The target is the molybdopterin synthase sulfur carrier subunit from Actinomycetes.

Target sequence: MTVQLTIRYFAAARAAAGTDEQIIAVEPGTTIAALVDRLGADKPELAKVLQRCSFLLDGVATRDRDTLLDGAGSVDVLPPFAGG

Starting antibody Fv, numbered sequentially along each chain: VH: QVQLVESGGGVVRPGRSLRLSCAASGFTSSSYAMNWVRQAPGKGLEWVAYISNKGGRKYYRDSVKGRFTISRDDSKNTLYLQMNSLRTEDTAVYYCARYQLDSDSDDDGIIFRQVWGLGTTVTVSS VL: DIVMTQSPLSLSVTPGEPASISCRSSQSLLYGNISSRLDWYLQKPGHSPQLLIYLAFRRASGVPDRFSGSGSGTEYTLKISRVEAEDVGVYYCMQTDDYKTTFGQGTKLEIK

Predicted complex (target, then binder):
Amino acid sequence: MTVQLTIRYFAAARAAAGTDEQIIAVEPGTTIAALVDRLGADKPELAKVLQRCSFLLDGVATRDRDTLLDGAGSVDVLPPFAGG
Amino acid sequence: QVQLVESGGGVVRPGRSLRLSCAASGFTSSSYAMNWVRQAPGKGLEWVAYISNKGGRKYYRDSVKGRFTISRDDSKNTLYLQMNSLRTEDTAVYYCARYQLDSDSDDDGIIFRQVWGLGTTVTVSS
Amino acid sequence: DIVMTQSPLSLSVTPGEPASISCRSSQSLLYGNISSRLDWYLQKPGHSPQLLIYLAFRRASGVPDRFSGSGSGTEYTLKISRVEAEDVGVYYCMQTDDYKTTFGQGTKLEIK
């Protein structure tokens, strides 16, 4: 059974994705790492940016890319940003 | 301009219930995580409850678990806190807060902060 | 829970002098080895908390440049280069690294 997940892109990730957001169906047991591979599969510039990104699952920071997406409604893609 | 306005506070006896509302306006993005934070008279700030951007995840501080319920109605841009079995230690000003996560205008950075409401006062006393 | 510890808890400053407030977290707030999920708020007497600094060092809109934030990992500092009378109030650090937002105890700033 697949789950609908909203991906929201910010800053350089938004530019590389070419969109602010997309909706994607994911299988149970999908990790952030697997999601990253899927999002970058057809977009080399996005794949490059995603290597340096951090992720929020439903607004909560996740530090481990082996984290499962189960139960999440959204993922926010946050690239590193220039110092303040 | 973004704005959050709480309502529903009042004076009640212990054991009674109140329902707080938080009306959101001026936000350009549809759905973000929201919180309730409270401040007892003369005390610091204390997190109460969290609801995710689509309502699938809800978390509560231990002292209110089982008594308080956070909910949201995105069609009305409104956050709620149902407070049952109120105790004197629940006396506080209650603020709603909403996460704001946006790209900076130049795509160089991000805005990640909370927008706070004005607060509504709940007094629980005999 | 992520415990936030502020120091000092009270600060009395002559107008025009600098002030510095420290905040320490029980675990690193550094995210992606770059961003720190730490905010600073000022609560003026009789008002709701107002955001001063987010992501450890970014000033919120309308906040004067005499306010600055620094630090990373577990140690963070809010500095006021020259304290003015309208800066009176209680300052809080807050972490947003977890859904369970936690706050420092507050630092009350007064004018001598």

All structures and binding effects described here are computed, and however reasonable they appear, none has been measured.

## Variant 1: VL p.Arg58Gly

The starting design is the first template, and its VL Arg58, in CDR-L2, rests against target Phe81. With glycine in its place, predicted affinity falls. The variant cannot be placed reliably on the target, but glycine probably both removes support for the aromatic ring and loosens the loop.

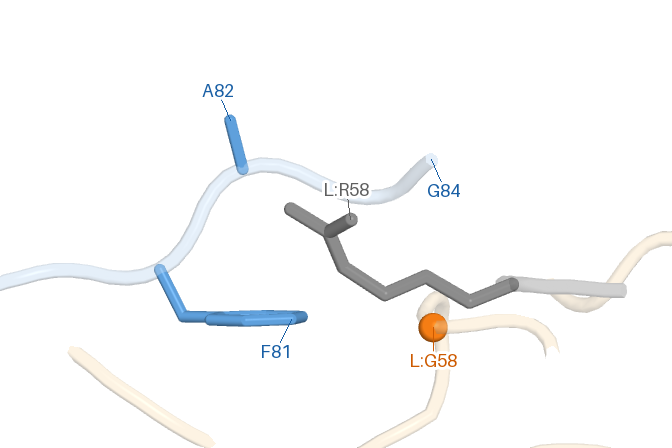
VL p.Arg58Gly beside target Phe81, Ala82 and Gly84, with the old side chain in gray, the new residue in orange and target residues in blue. Only one of the repeated predictions is pictured each time, with dashes for its possible hydrogen bonds; the description keeps to bonds found in a majority of the models.

## Variant 2: VH p.Leu101Phe

VH Leu101, in CDR-H3, lies against target Phe10, Asp76 and Leu78. Enlarging it to phenylalanine is predicted to weaken binding. No dependable binding geometry emerges, although a rigid ring may be too bulky for this space.

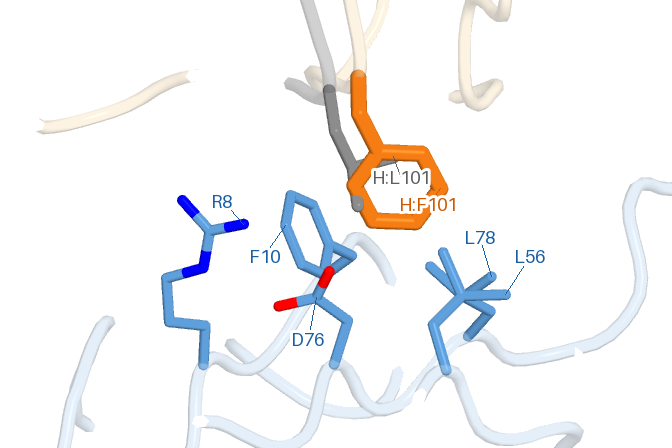
VH p.Leu101Phe among target Arg8, Phe10, Leu56, Asp76 and Leu78.

## Variant 3: VH p.Lys54Gln and VL p.Asp97Tyr

Two charged residues become neutral. VH Lys54, in CDR-H2, hydrogen-bonds to target Thr6 and contacts Gly73, while VL Asp97, in CDR-L3, forms a salt bridge with target Arg63. The pair scores below the template, and its contacts are uncertain. Tyrosine cannot keep the salt bridge, which is a plausible cost, but neither mutation is tested alone.

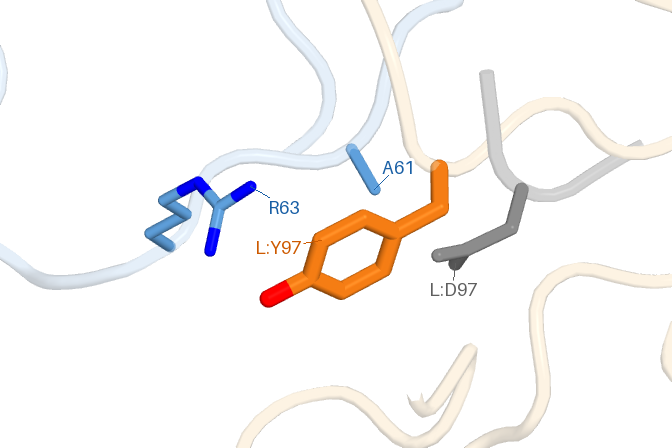
VL p.Asp97Tyr near target Ala61 and Arg63.

## Variant 4: VH p.Asp102Tyr

Tyrosine replaces VH Asp102, a CDR-H3 residue that only grazes target Phe10. The variant ranks worse than the template and yields no trustworthy model of the complex. So faint an original contact does not explain the result.

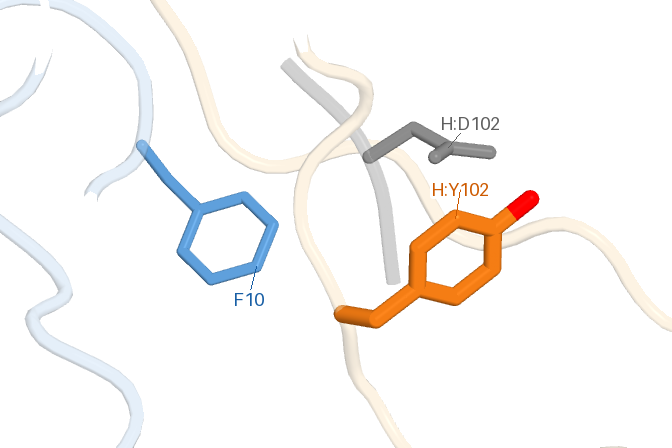
VH p.Asp102Tyr, laid onto the template's pose, beside target Phe10.

## Variant 5: VH p.Leu101Glu

This mutation puts a negative charge in CDR-H3 where VH Leu101 meets target Phe10, Asp76 and Leu78. It is predicted to be harmful. The new arrangement is unresolved, but a carboxylate would probably be ill suited to two hydrophobic neighbours and repelled by target Asp76.

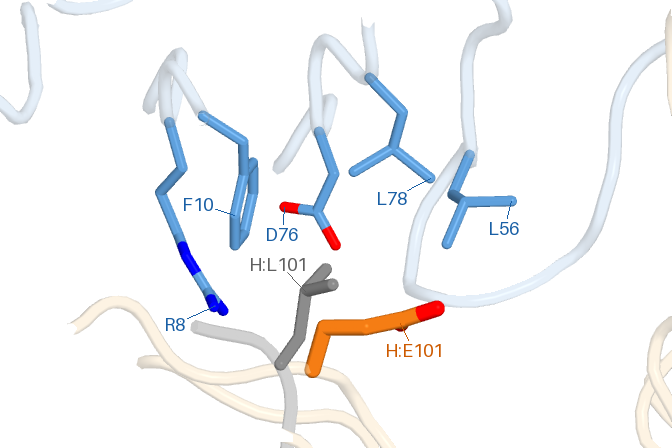
VH p.Leu101Glu among target Arg8, Phe10, Leu56, Asp76 and Leu78.

## Variant 6: VH p.Arg57Phe

In CDR-H2, VH Arg57 makes a salt bridge with target Asp58 and a hydrogen bond to the backbone of target Asp70. Predicted affinity falls when it becomes phenylalanine. Where this variant sits is unclear, but the ring can supply neither polar interaction, which likely accounts for the decline.

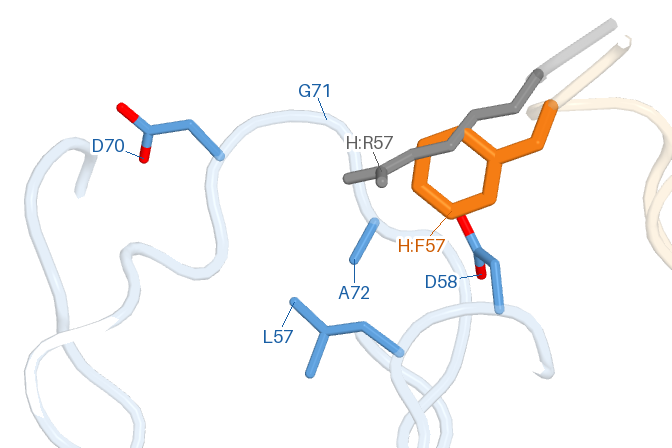
VH p.Arg57Phe, laid onto the template's pose, near target Leu57, Asp58 and Asp70 to Ala72.

## Variant 7: VH p.Asn53Arg

VH Asn53, also in CDR-H2, hydrogen-bonds to target Ser74. The arginine variant scores below the template. Its orientation on the target remains doubtful; the long side chain may not fit here, even with acidic target residues nearby.

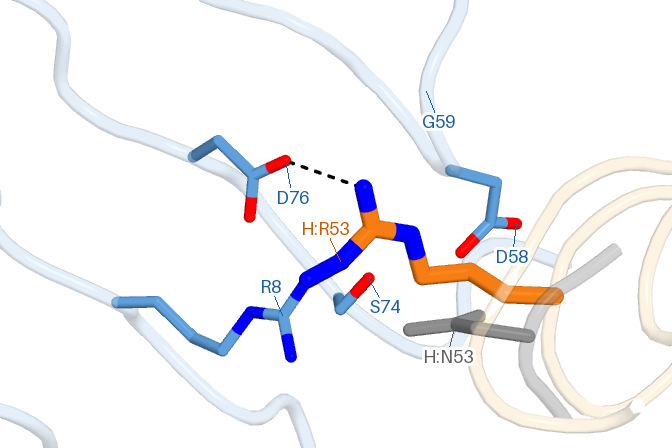
VH p.Asn53Arg with target Arg8, Asp58, Gly59, Ser74 and Asp76.

## Variant 8: VH p.Asn53Ser

The same VH Asn53, partner of target Ser74, is now shortened to serine. Predicted affinity rises, and the variant becomes the template. VH Ser53 hydrogen-bonds to target Asp58 through both backbone and side chain, and also to the backbone of target Gly73. Nearby, VH Ala33 meets target Asp58, while VH Ser52 and Arg57 gain hydrogen bonds to the backbones of target Gly71 and Leu68, respectively. A small polar residue seems to let the loop settle closer than asparagine or arginine allows.

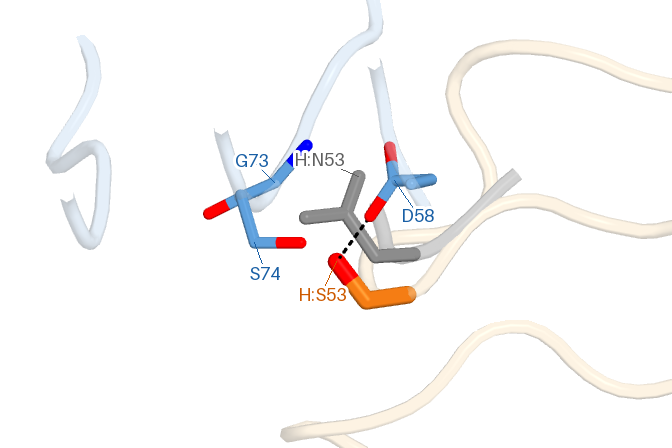
VH p.Asn53Ser, with the old binder laid onto the new pose, beside target Asp58, Gly73 and Ser74.

## Variant 9: VL p.Arg37Phe

VL Arg37, in CDR-L1, contacts target Leu56 and hydrogen-bonds to the backbone of target Gly59. Phenylalanine here is predicted to strengthen binding and is carried forward. The ring lies against target Leu56, Ala61 and Leu78, a nonpolar patch that probably suits it better than a charged group. Elsewhere, VH Gln100 gains a hydrogen bond to target Asp76, while those from VH Ser52 to target Gly71 and from the VH Leu101 backbone to target Arg8 disappear.

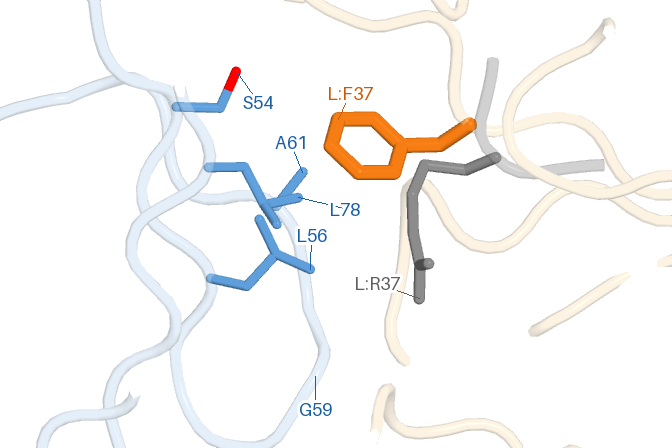
VL p.Arg37Phe among target Ser54, Leu56, Gly59, Ala61 and Leu78.

## Variant 10: VH p.Ser52Tyr

Tyrosine replaces VH Ser52, which sits against target Asp58 from CDR-H2. This variant ranks worse than the template. The ring reaches target Asp70, Gly71 and Ala72, and its loop neighbours gain hydrogen bonds. However, VH Ser31 and Tyr32 lose contacts with target Arg8, and VH Tyr50 loses its bond to the target Asp58 backbone. The added bulk appears to shift the heavy chain.

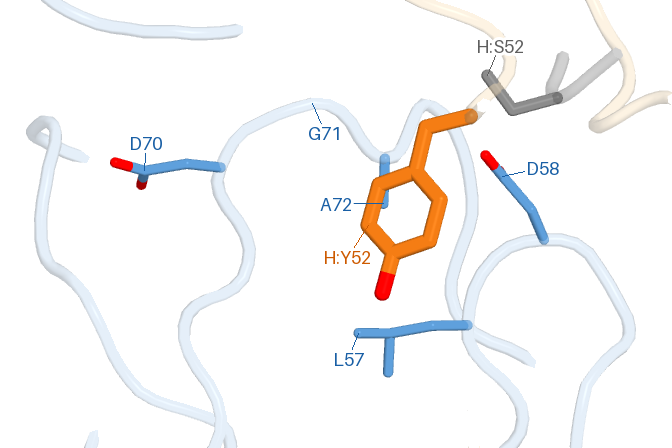
VH p.Ser52Tyr near target Leu57, Asp58 and Asp70 to Ala72.

## Variant 11: VH p.Ile110Val and VL p.Asp97Leu

VH Ile110, in CDR-H3, touches target Phe10 and Phe81, and VL Asp97 pairs with target Arg63. Changing them to valine and leucine together is predicted to be harmful. Valine keeps both aromatic contacts, whereas leucine merely brushes target Val60, Ala61 and Arg63. Backbone hydrogen bonds from VH Ser53 to target Asp58 and from VL Leu30 to target Arg63 are also lost. The missing salt bridge is the likelier cause, though the two effects cannot be separated.

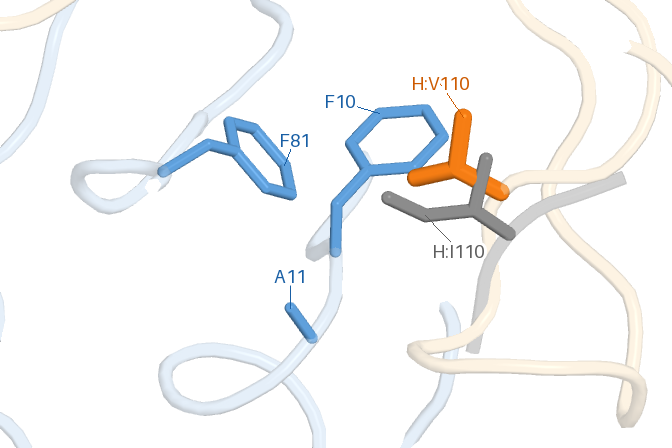
VH p.Ile110Val beside target Phe10, Ala11 and Phe81.

## Variant 12: VH p.Tyr32Gly

VH Tyr32, in CDR-H1, leans on target Arg8. On removal of its side chain, predicted affinity falls. Glycine makes no lasting contact, the VH Ser31 backbone loses its bond to target Arg8, and VH Gln100 no longer rests on target Asp58 and Gly59. New contacts from VH Tyr99 to target Gly59 and VH Ser103 to target Arg14 apparently fail to compensate, suggesting that the ring also steadies its neighbours.

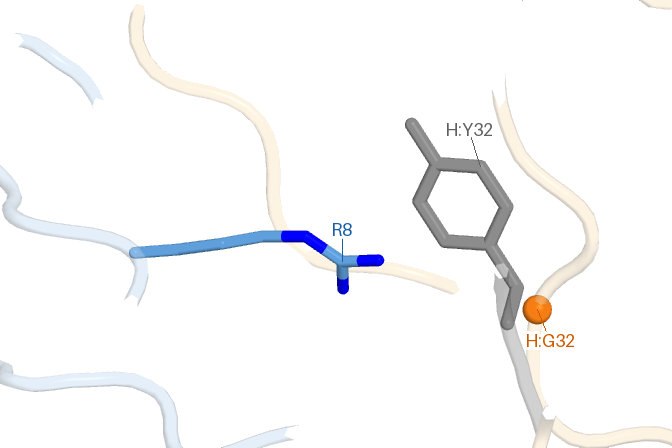
VH p.Tyr32Gly beside target Arg8.

## Variant 13: VH p.Ser52Arg

Arginine brings a positive charge to the spot where VH Ser52 meets target Asp58. The mutation is predicted to weaken binding. It does form a salt bridge with target Asp58 and touches Gly71 and Ala72, but hydrogen bonds from VH Ser53, Arg57 and Gln100 to target Asp58, Asp70 and Asp76, respectively, are lost. As with tyrosine, a large side chain seems to disrupt more than it adds.

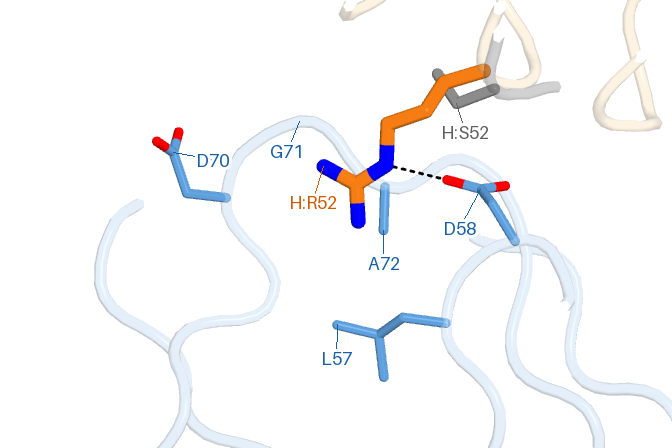
VH p.Ser52Arg near target Leu57, Asp58 and Asp70 to Ala72.

## Variant 14: VH p.Leu101Gln and VL p.Ser35Asn

In the current template, VH Leu101 contacts target Phe10 and Leu78, while VL Ser35, in CDR-L1, only skims target Ser54, Pro79 and Phe81. The double variant scores above the template and replaces it. VL Asn35 hydrogen-bonds to target Ser54 and the backbones of Leu78 and Pro79, whereas VH Gln101 hardly reaches target Arg8 and Phe10. VL Phe37 gains contact with target Ser54, and VH Ser53 loses its backbone bond to target Asp58. The asparagine amide, both donor and acceptor, plausibly drives the gain, and glutamine may be tolerated because it is neither charged nor rigid. Neither contribution is isolated, however.

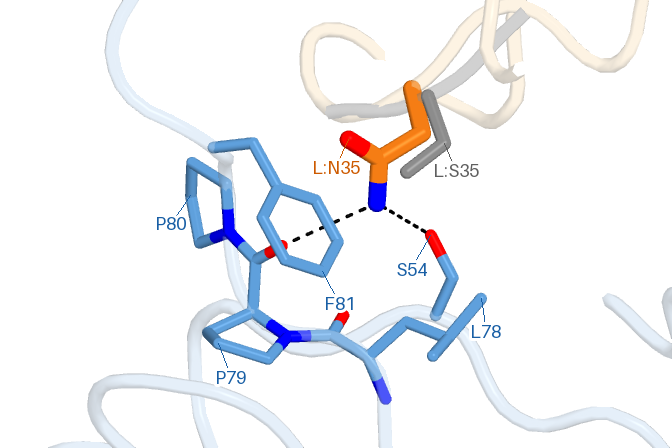
VL p.Ser35Asn with target Ser54 and Leu78 to Phe81.

## Variant 15: VL p.Ser28Lys

Lysine replaces VL Ser28, a CDR-L1 residue in marginal contact with target Arg63. The variant ranks worse than the template. Lysine is similarly peripheral, and the VL Leu30 backbone loses its bond to target Arg63, although VH Gln101 gains contacts with target Arg8 and Phe10. Repulsion between like charges may displace target Arg63.

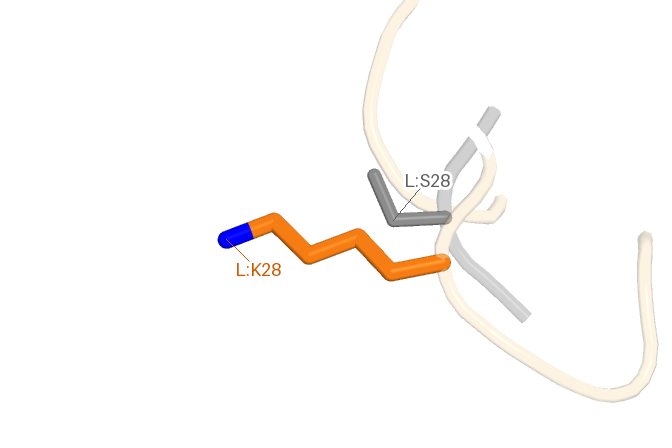
VL p.Ser28Lys, with no target residue close enough to be drawn.

## The resulting design and the target's preferences

The best design is variant 14, which carries VH p.Asn53Ser, VH p.Leu101Gln, VL p.Ser35Asn and VL p.Arg37Phe. It ranks far better than the starting design, and its interface is predicted with moderate confidence.

Final design: VH: QVQLVESGGGVVRPGRSLRLSCAASGFTSSSYAMNWVRQAPGKGLEWVAYISSKGGRKYYRDSVKGRFTISRDDSKNTLYLQMNSLRTEDTAVYYCARYQQDSDSDDDGIIFRQVWGLGTTVTVSS VL: DIVMTQSPLSLSVTPGEPASISCRSSQSLLYGNINSFLDWYLQKPGHSPQLLIYLAFRRASGVPDRFSGSGSGTEYTLKISRVEAEDVGVYYCMQTDDYKTTFGQGTKLEIK

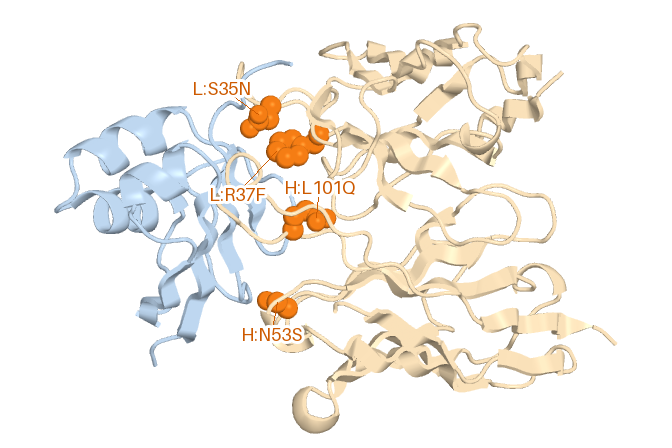
The final complex, with the target in pale blue, the binder in pale orange and the side chains that differ from the start as orange spheres.

The predictions favor hydrophobic side chains over the target's nonpolar surface: VL Phe37 on target Leu56, Ala61 and Leu78, and VH Ile110, VL Leu55 and VL Phe57 around target Phe81. They also favor keeping VH Tyr32 against target Arg8, and VL Tyr31 remains a broad contact across target Ser54 and Ala61 to Arg63.

At the polar sites, they favor small residues at VH 52 and 53 beside target Asp58, and arginines at VH 57 and VL 58, both of which finally bond to target backbone. Paired mutations more tentatively support an amide at VL 35 near target Ser54 and an acid at VL 97 opposite target Arg63.

The changes predicted to be harmful, and so best avoided, include bulk at VH 52 or 53, phenylalanine or glutamate at VH 101, tyrosine at VH 102, lysine at VL 28, and glycine at VH 32 or VL 58.